Designing a minibinder against IroE

The target is the IroE protein of Betaproteobacteria, possibly a single domain of it. Its site combines a charged helix with nearby loops that present aromatic side chains.

Target sequence: MAFGLSAVSAAAGWQVLTPQAGQQIDLQSRSNGVSYRIMVSRPDTPAPAEGYPVLYVLDGNAAFPVAAFIARGIARRSSETGLVPPLVVAVAYPQQDDFNYDGRARDYTPSAPGQPLAAAYGGAERFFQFLQTELKPLIRSRFPVDARRQGIFGHSFGGLFVSYVCLKYPQAFSTCLASSPSLWWENQMVLDQLPTAVPADGLPAFQLTVGALEDELPAGKLSAERRAALLSRPMIAPARKLAQALQALPGQAGRVRFQVLEGENHGFAWLPALARGMEFFVQQP

Starting binder: MPLTPIEQQEEFGREKVAPSGEKVPLEAFNSLLSKYHATPPGNRERRQELLEDLQEFKADFRRYQ

Backbone model:
């Protein structure tokens, strides 16, 4: 075999892109028996004495590379801005696809008291127990983290989960980032649980975003039945109501950001929401 | 024994379109399903249109998850 020519051909070929930097581990939760993939991106900058702020990111199969990229950008500019980049902890599933639709439907949806749900839904309390009793302790044992600066991001059902746990358990996270939260869920049950006063230990900071196009009806022929169902599931108005209720509480207006994202539909609104949310999170004390 | 299209919808229907007990989507779905049941089997085009609407109900719910 003549060398040279074969080596030139091999050197000119397209090659598979290597995975980006970070760490992952697969865990089976004792709280619900579910296997999760945890992906972590650690900042290159030294941790502060108190540790890094930590951002938990739902839908981690899709969101991890985006959140990690943004965190690196925050780190690159930290000497100029004074902002500490976060440790990113993405909660994903052990799969190749960007979304686990069955898993997220189970894990991100709460049940109302006395209202049975199909077994495919209503797992939010057990998923919350996994986050609090299994994942957070693991992260604290492995990384220099600031327990006072714990954020969470979720989109759609993930935004519903964030809204739900942050209002019900206001000490669990310091910053809550709800992207296009599905607040129509369970007859808007999350809105029935809004606080009427600031708890003694305070409320988290909140960012709520929704895409401006999210309540538009499909083009073309639309049956009266589909129209009624779609109109019964509003995205924008419940999110605005949640934000306004929080902003009205004493001392909370500067800790709640609400934005309607012009030009954004439901499927893509999480991207600008995540970028704005990570900026908001690292600005919190 | 294979399930009829309606039996298949009933096995997957409610929890796929209104699992949280939402009154309006459930009533709308049941209205559409009643139209399907009331359509004579010989009117195959109309029955197919109604089946597609039932499937779009499921897809609508999924799009906002």
């Amino acid at each position: 075999m003549a060398f040279g020519l074969s080596a030139v051909s091999a050197a000119a070929g397209w090659q598979v892109l290597t995975p980006q930097a970070g760490q992952q581990i697969d865990l089976q939760s004792r709280s619900n028996g579910v296997s999760y993939r945890i992906m972590v991106s650690r900042p290159d900058t030294p941790a502060p004495a108190e540790g890094y702020p930590v951002l938990y990111v739902l839908d981690g199969n899709a969101a991890f590379p985006v959140a990690a990229f943004i965190a690196r950008g925050i780190a690159r500019r930290s000497s100029e801005t004074g902002l500490v980049p976060p440790l990113v902890v993405a909660v994903a599933y052990p799969q190749q696809d960007d979304f686990n639709y069955d898993g997220r439907a189970r894990d991100y949806t709460p049940s109302a008291p006395g209202q049975p749900l199909a077994a495919a839904y209503g797992g939010a309390e057990r998923f919350f127990q996994f986050l609090q009793t299994e994942l957070k302790p693991l992260i604290r044992s492995r990384f220099p983290v600031d327990a006072r600066r714990q954020g969470i991001f979720g989109h759609s059902f993930g935004g519903l989960f964030v809204s739900y746990v942050c209002l019900k358990y206001p000490q669990a996270f310091s910053t809550c980032l709800a992207s296009s939260p599905s607040l129509w869920w369970e007859n808007q049950m999350v809105l029935d649980q809004l606080p009427t006063a600031v708890p003694a230990d305070g409320l988290p900071a909140f960012q709520l975003t929704v895409g401006a196009l999210e309540d538009e009806l499909p083009a073309g022929k639309l049956s009266a039945e589909r129209r009624a169902a779609l109109l019964s599931r509003p995205m924008i108005a419940p999110a605005r109501k949640l934000a306004q209720a929080l902003q009205a509480l004493p001392g909370q207006a500067g800790r709640v950001r609400f934005q309607v994202l012009e030009g954004e539909n439901h499927g893509f609104a999480w991207l600008p929401a995540l970028a704005r949310g990570m900026e908001f999170f690292v600005q919190q004390p | 024994m294979p399930l009829t299209p309606i039996e298949q919808q009933e096995e997957f229907g409610r929890e796929k379109v209104a699992p949280s007990g939402e009154k309006v989507p459930l009533e709308a779905f049941n209205s559409l399903l009643s139209k399907y049941h009331a359509t004579p089997p010989g009117n195959r085009e109309r029955r197919q249109e109604l089946l597609e609407d039932l499937q779009e109900f499921k897809a609508d719910f999924r799009r906002y998850q």

The 65-residue binder rests its second and third helices against target Glu225 through Ser232, while its first helix reaches Tyr121 and Trp185. Throughout, residues numbered above 100 are the target's and the rest are the binder's. All structures and outcomes here come from computation, with none measured in a laboratory. Each design is compared with its parent, the best design so far.

1. What does Asp60→Tyr + Arg62→Leu do? In helix 3, Asp60 forms a salt bridge with Arg226 and touches Leu230, while Arg62 has no steady partner. Prediction: A large loss, with no reliable placement on the target. Removing the charge pair is a plausible cause.

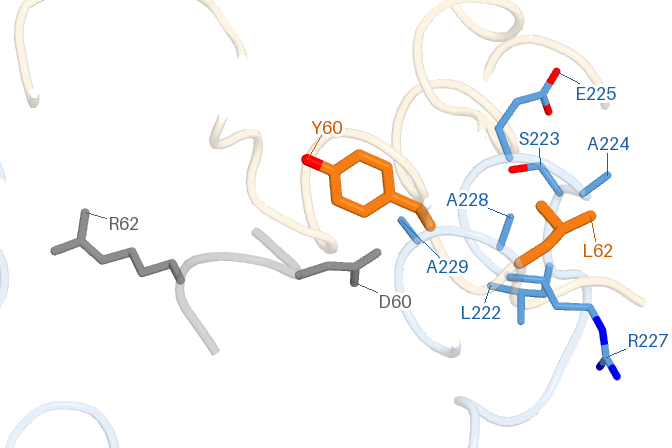
Asp60→Tyr + Arg62→Leu overlaid on the parent's pose near Glu225 and Ala229, with old side chains gray, new ones orange and target residues blue. These views use one predicted model apiece and draw its polar contacts as dashes; the discussion ignores those that don't recur across predictions.

2. How does Glu22→Lys + Asp60→Glu fare? Loop residue Glu22 lies against Trp184 and pairs with Arg233, as Asp60 does with Arg226. Prediction: It scores far below the parent, and its pose is uncertain. Lysine may repel Arg233, or the longer acid may fit poorly.

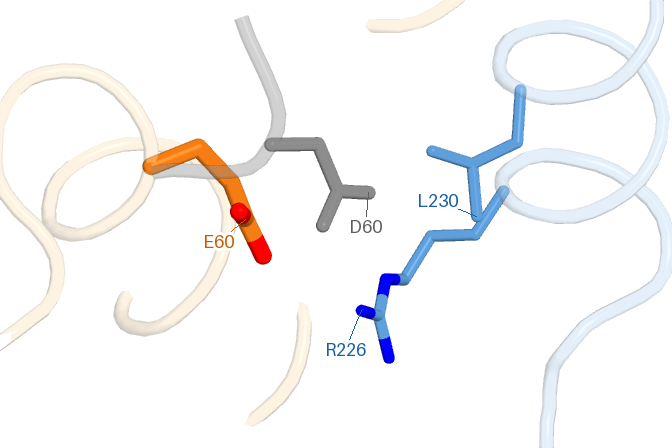
Asp60→Glu overlaid on the parent's pose beside Arg226 and Leu230.

3. What about Leu32→Asn + Phe57→Leu? Leu32 in helix 2 touches Glu225, and Phe57 in helix 3 covers Glu225, Arg226 and Ala229. Prediction: It ranks far worse. No dependable pose emerges, perhaps because both changes remove nonpolar surface that lies against the target helix.

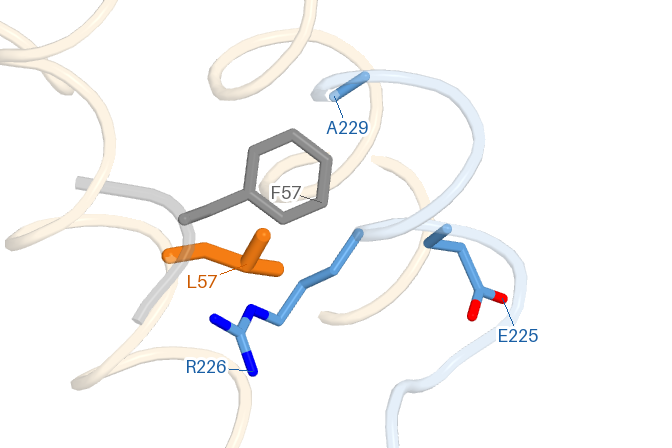
Phe57→Leu overlaid on the parent's pose beside Glu225, Arg226 and Ala229.

4. What follows from Pro25→Gly + Arg63→Asn? Pro25 in helix 2 meets Ala229, Ser232 and Arg233, while Arg63 in helix 3 sits near the like-charged Arg226. Prediction: A large loss. Asn63 makes a backbone hydrogen bond to His266, but Gly25 only grazes Ala229 and Ser232, and Ser20 leaves Trp185 and Glu186. Lost packing may outweigh any relief from repulsion.

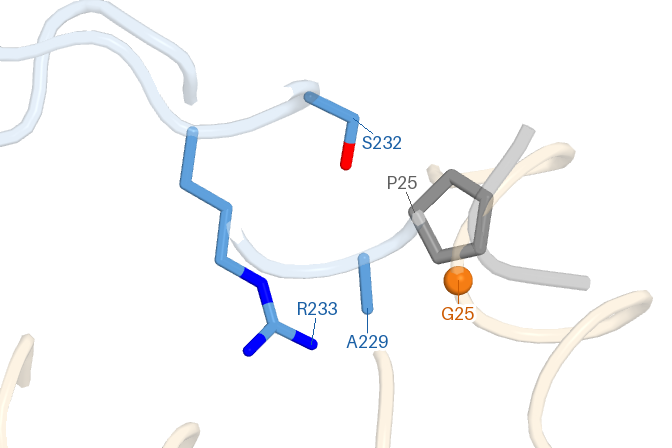
Pro25→Gly beside Ala229, Ser232 and Arg233.

5. Where does Ser31→Asn + Asp60→Ile rank? Ser31 in helix 2 hydrogen-bonds to Glu225, and Asp60 pairs with Arg226. Prediction: Far below the parent, without a trustworthy pose. Isoleucine cannot replace the salt bridge, though asparagine may share the blame.

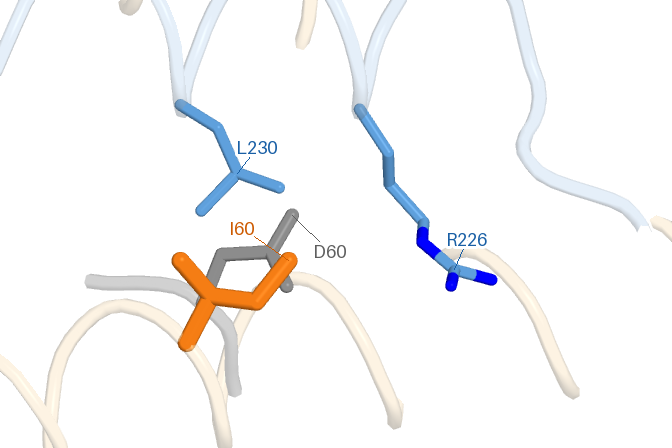
Asp60→Ile beside Arg226 and Leu230.

6. What happens with Ser20→Trp + Lys35→Tyr? Ser20 in helix 1 touches Trp185 and Glu186, and Lys35 in helix 2 forms a salt bridge with Glu225. Prediction: This is a far poorer predicted binder, of uncertain placement. Tryptophan may crowd the target loop, while tyrosine gives up a charge pair.

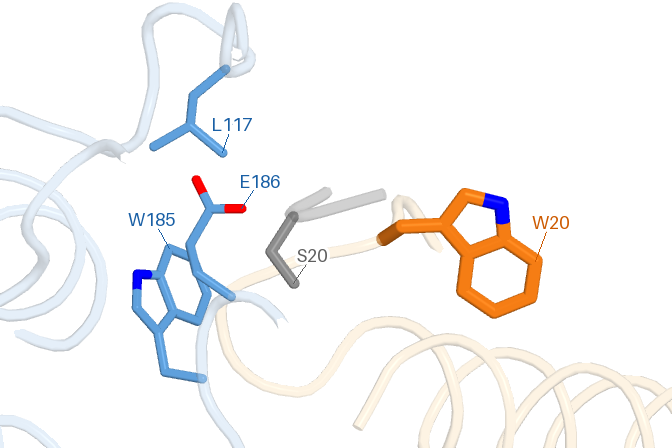
Ser20→Trp overlaid on the parent's pose beside Leu117, Trp185 and Glu186.

7. And Ser20→Asn + Asp60→Ala, changing the serine beside Trp185 and the acid paired with Arg226? Prediction: It scores far below the parent and finds no convincing pose. The missing acid is again a suspect, although its effect is not isolated.

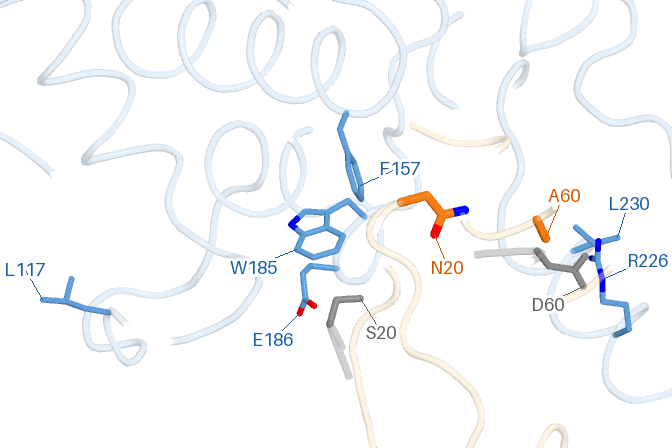
Ser20→Asn + Asp60→Ala with Trp185, Glu186, Arg226 and Leu230.

8. How does Ala28→Ser + Glu56→Leu compare? Ala28 in helix 2 touches Glu225, and Glu56 in helix 3 lies along Arg226 in a salt bridge. Prediction: It ranks far worse, with its position unresolved. Losing an acid near Arg226 could explain this, as could serine's weaker preference for helices.

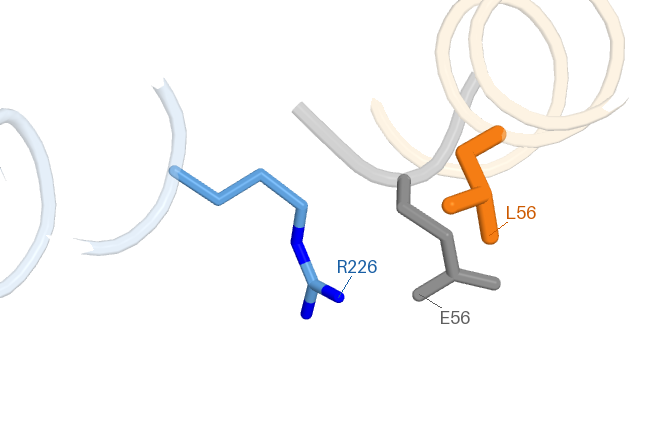
Glu56→Leu overlaid on the parent's pose beside Arg226.

9. What comes of Leu33→Met + Glu56→Asp? Leu33 in helix 2 has no lasting target contact, while Glu56 pairs with Arg226. Prediction: A large loss. Asp56 keeps the salt bridge and Met33 stays off the target, but Ser20 loses Trp185 and Glu186. Contacts at the changed positions do not explain the result.

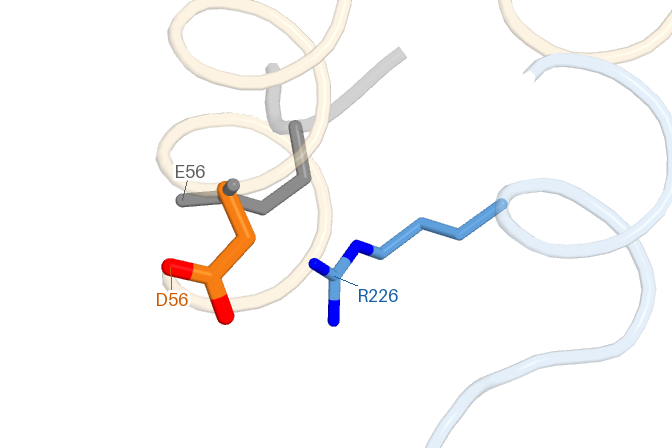
Glu56→Asp beside Arg226.

10. What does Lys23→Ala + Phe61→Tyr do? Lys23 in helix 2 has no steady partner, and Phe61 in helix 3 nestles against Tyr121, Trp184 and Arg233. Prediction: It scores below the parent. Tyr61 keeps Trp184 and Arg233 but loses Tyr121, and Tyr64 trades His266 for Trp184. The added hydroxyl may disturb this aromatic cluster.

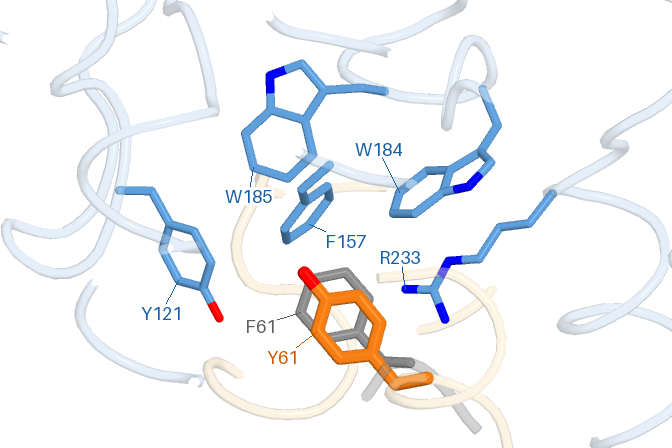
Phe61→Tyr among Tyr121, Phe157, Trp184, Trp185 and Arg233.

11. How does Lys16→His + Pro19→Gly fare? In helix 1, Lys16 has no regular target contact, while Pro19 rests on Tyr121 and Trp185. Prediction: A large gain, and this design becomes the parent. His16 makes a backbone hydrogen bond to Tyr121, and Gly19 bonds backbone to backbone with Ala118. Ser20 trades Glu186 for Tyr121, and Phe61 replaces Val17 in hydrogen-bonding to Arg233. Unlike proline, glycine is flexible and has a backbone NH, which may improve the fit to the loop, but neither change can take sole credit.

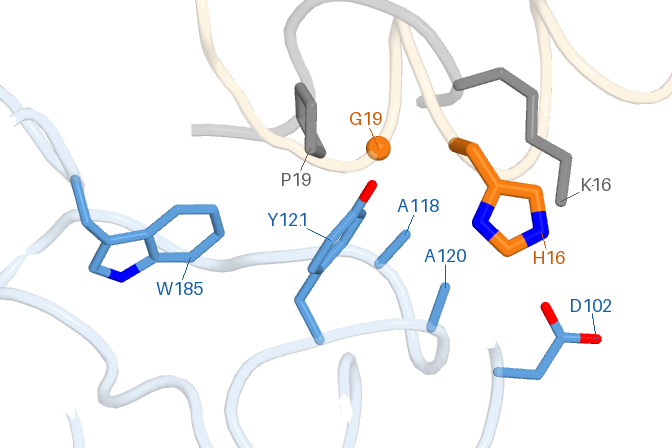
Lys16→His + Pro19→Gly with Asp102, Ala118, Ala120, Tyr121 and Trp185.

12. What about Gln9→Met + Val17→Ile, at helix 1 positions with no steady target contact in the parent? Prediction: It ranks better, and both changes pass into the new parent. Neither new residue engages the target consistently, though Phe57 picks up contact with Glu225. The contacts offer no direct explanation, so the effect may lie within the binder.

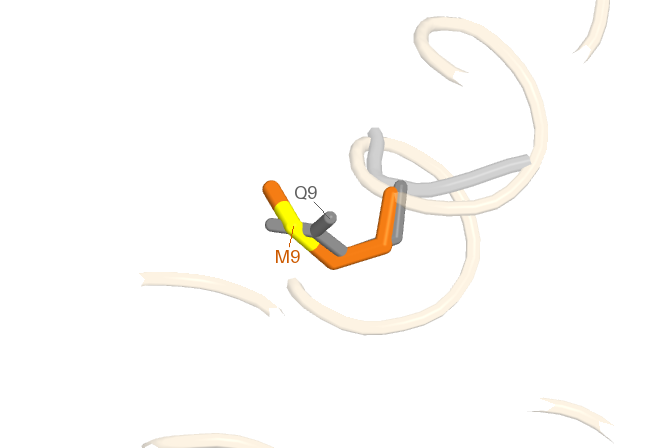
Gln9→Met, with no target residue near enough to draw.

13. What follows from Gly19→Leu + Val24→Phe? Gly19 bonds to the backbone of Ala118, and Val24 in helix 2 touches Ala228 and Ser232. Prediction: Binding is predicted to weaken greatly, with no reliable pose. The larger side chains may crowd either contact.

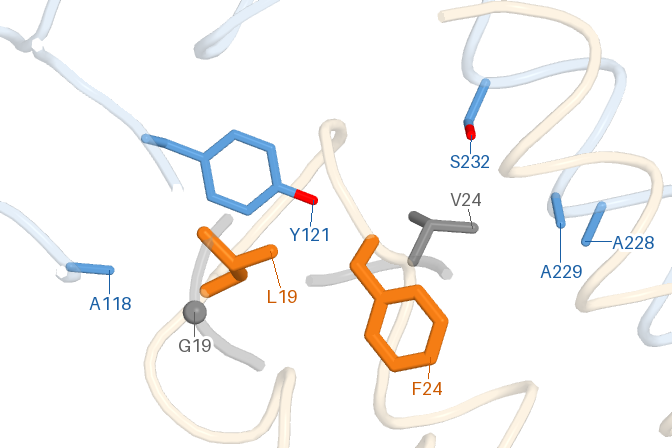
Gly19→Leu + Val24→Phe with Ala118, Tyr121, Ala228, Ala229 and Ser232.

14. Where does Phe57→His + Asp60→Ala rank? Phe57 spans Glu225, Arg226 and Ala229, while Asp60 holds Arg226 and Leu230. Prediction: Far below the parent. His57 has no stable contact, Ala60 merely brushes Arg233, and Ser31 and Leu32 lose their packing against Glu225. The hold on the target helix appears to loosen.

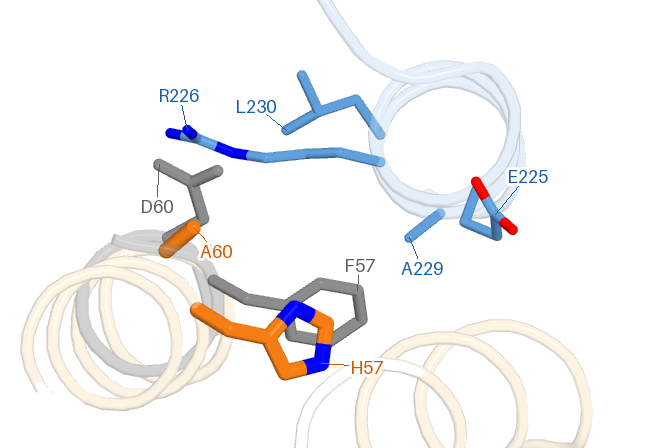
Phe57→His + Asp60→Ala beside Glu225, Arg226, Ala229 and Leu230.

15. What happens with Ser20→Tyr + Phe57→Tyr? Ser20 now touches Tyr121 and Trp185, and Phe57 lies across the target helix. Prediction: A large loss. Tyr20 retains only Trp185 and Tyr57 only Ala229, and the bond from Gly19 to Ala118 disappears. Added bulk at either position may displace the binder.

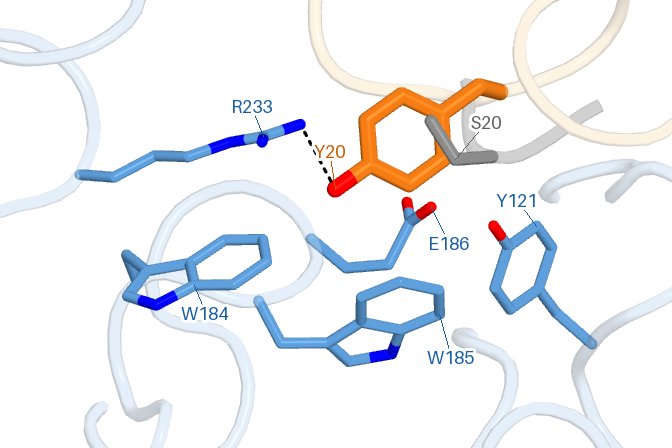
Ser20→Tyr among Tyr121, Trp184, Trp185, Glu186 and Arg233.

16. How does Ala28→Lys + Phe57→Leu compare? Both old residues touch Glu225, and Phe57 also meets Arg226 and Ala229. Prediction: It is a far poorer predicted binder. Neither replacement keeps a steady contact, despite lysine's potential to pair with Glu225. Leucine may lack the broad face this surface suits.

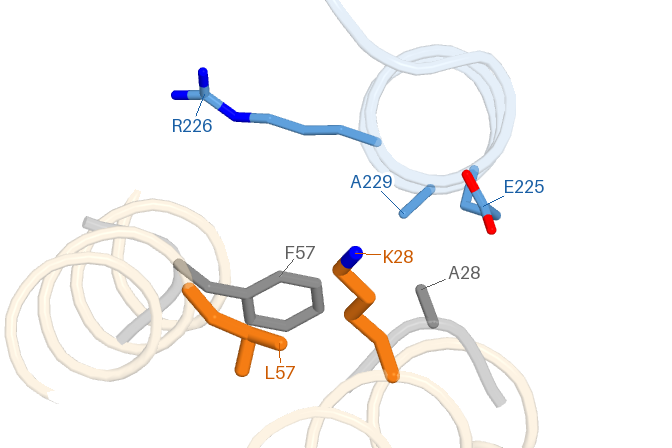
Ala28→Lys + Phe57→Leu beside Glu225, Arg226 and Ala229.

17. What does Gly19→Met + Tyr64→Val do? Gly19 bonds to Ala118, and Tyr64 in helix 3 leans on Leu230 and His266. Prediction: It scores below the parent. Met19 touches Ala118 and Tyr121 but lacks the backbone bond. Val64 makes backbone hydrogen bonds to Ser156 and Ser182 and meets Trp184, Arg233, Met235 and His266. These contacts may not repay the loss of glycine's bond or tyrosine's ring.

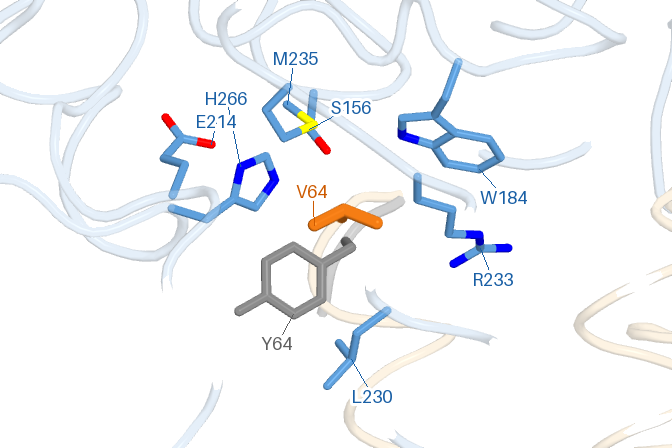
Tyr64→Val among Ser156, Trp184, Leu230, Arg233, Met235 and His266.

The best overall is design 12, carrying Gln9→Met + Lys16→His + Val17→Ile + Pro19→Gly. It ranks far better than the start, and its interface is confidently predicted.

Final sequence: MPLTPIEQMEEFGREHIAGSGEKVPLEAFNSLLSKYHATPPGNRERRQELLEDLQEFKADFRRYQ

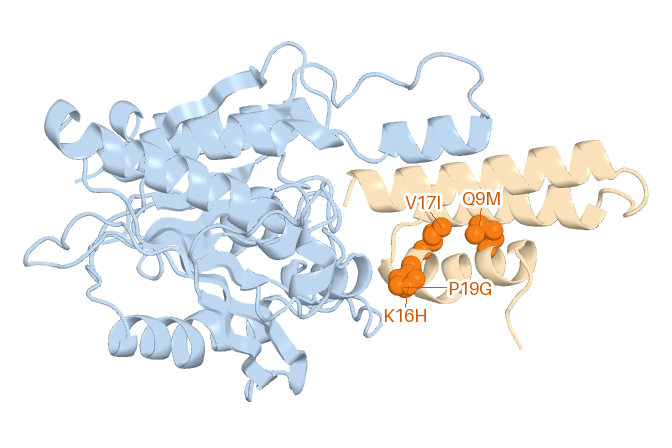
The final complex, with the target pale blue, the binder pale orange and side chains that differ from the start as orange spheres.

What, then, does this target want? Along its helix, the predictions favor complementary charges around a nonpolar center: Glu56 and Asp60 facing Arg226, Lys35 and the hydrogen-bonding Ser31 facing Glu225, and Phe57 flanked by Val24, Pro25, Ala28 and Leu32. At the loops, they favor His16 together with Gly19 for backbone hydrogen bonds, a small Ser20, and an acidic Glu22 and aromatic Phe61 at Arg233. The modelled tail adds a salt bridge from Arg62 to Asp102, Tyr64 against His266, and backbone bonds from Gln65 to Arg104, Ser156 and Phe157. Met9 with Ile17 seems to help indirectly.

The predictions disfavor designs that replace Phe57, remove or resize the acids near Arg226, reverse the charge at 22, trim Pro25, or add bulk at 19, 20, 24 or 28. Because every change comes paired with another, each of these preferences remains an inference.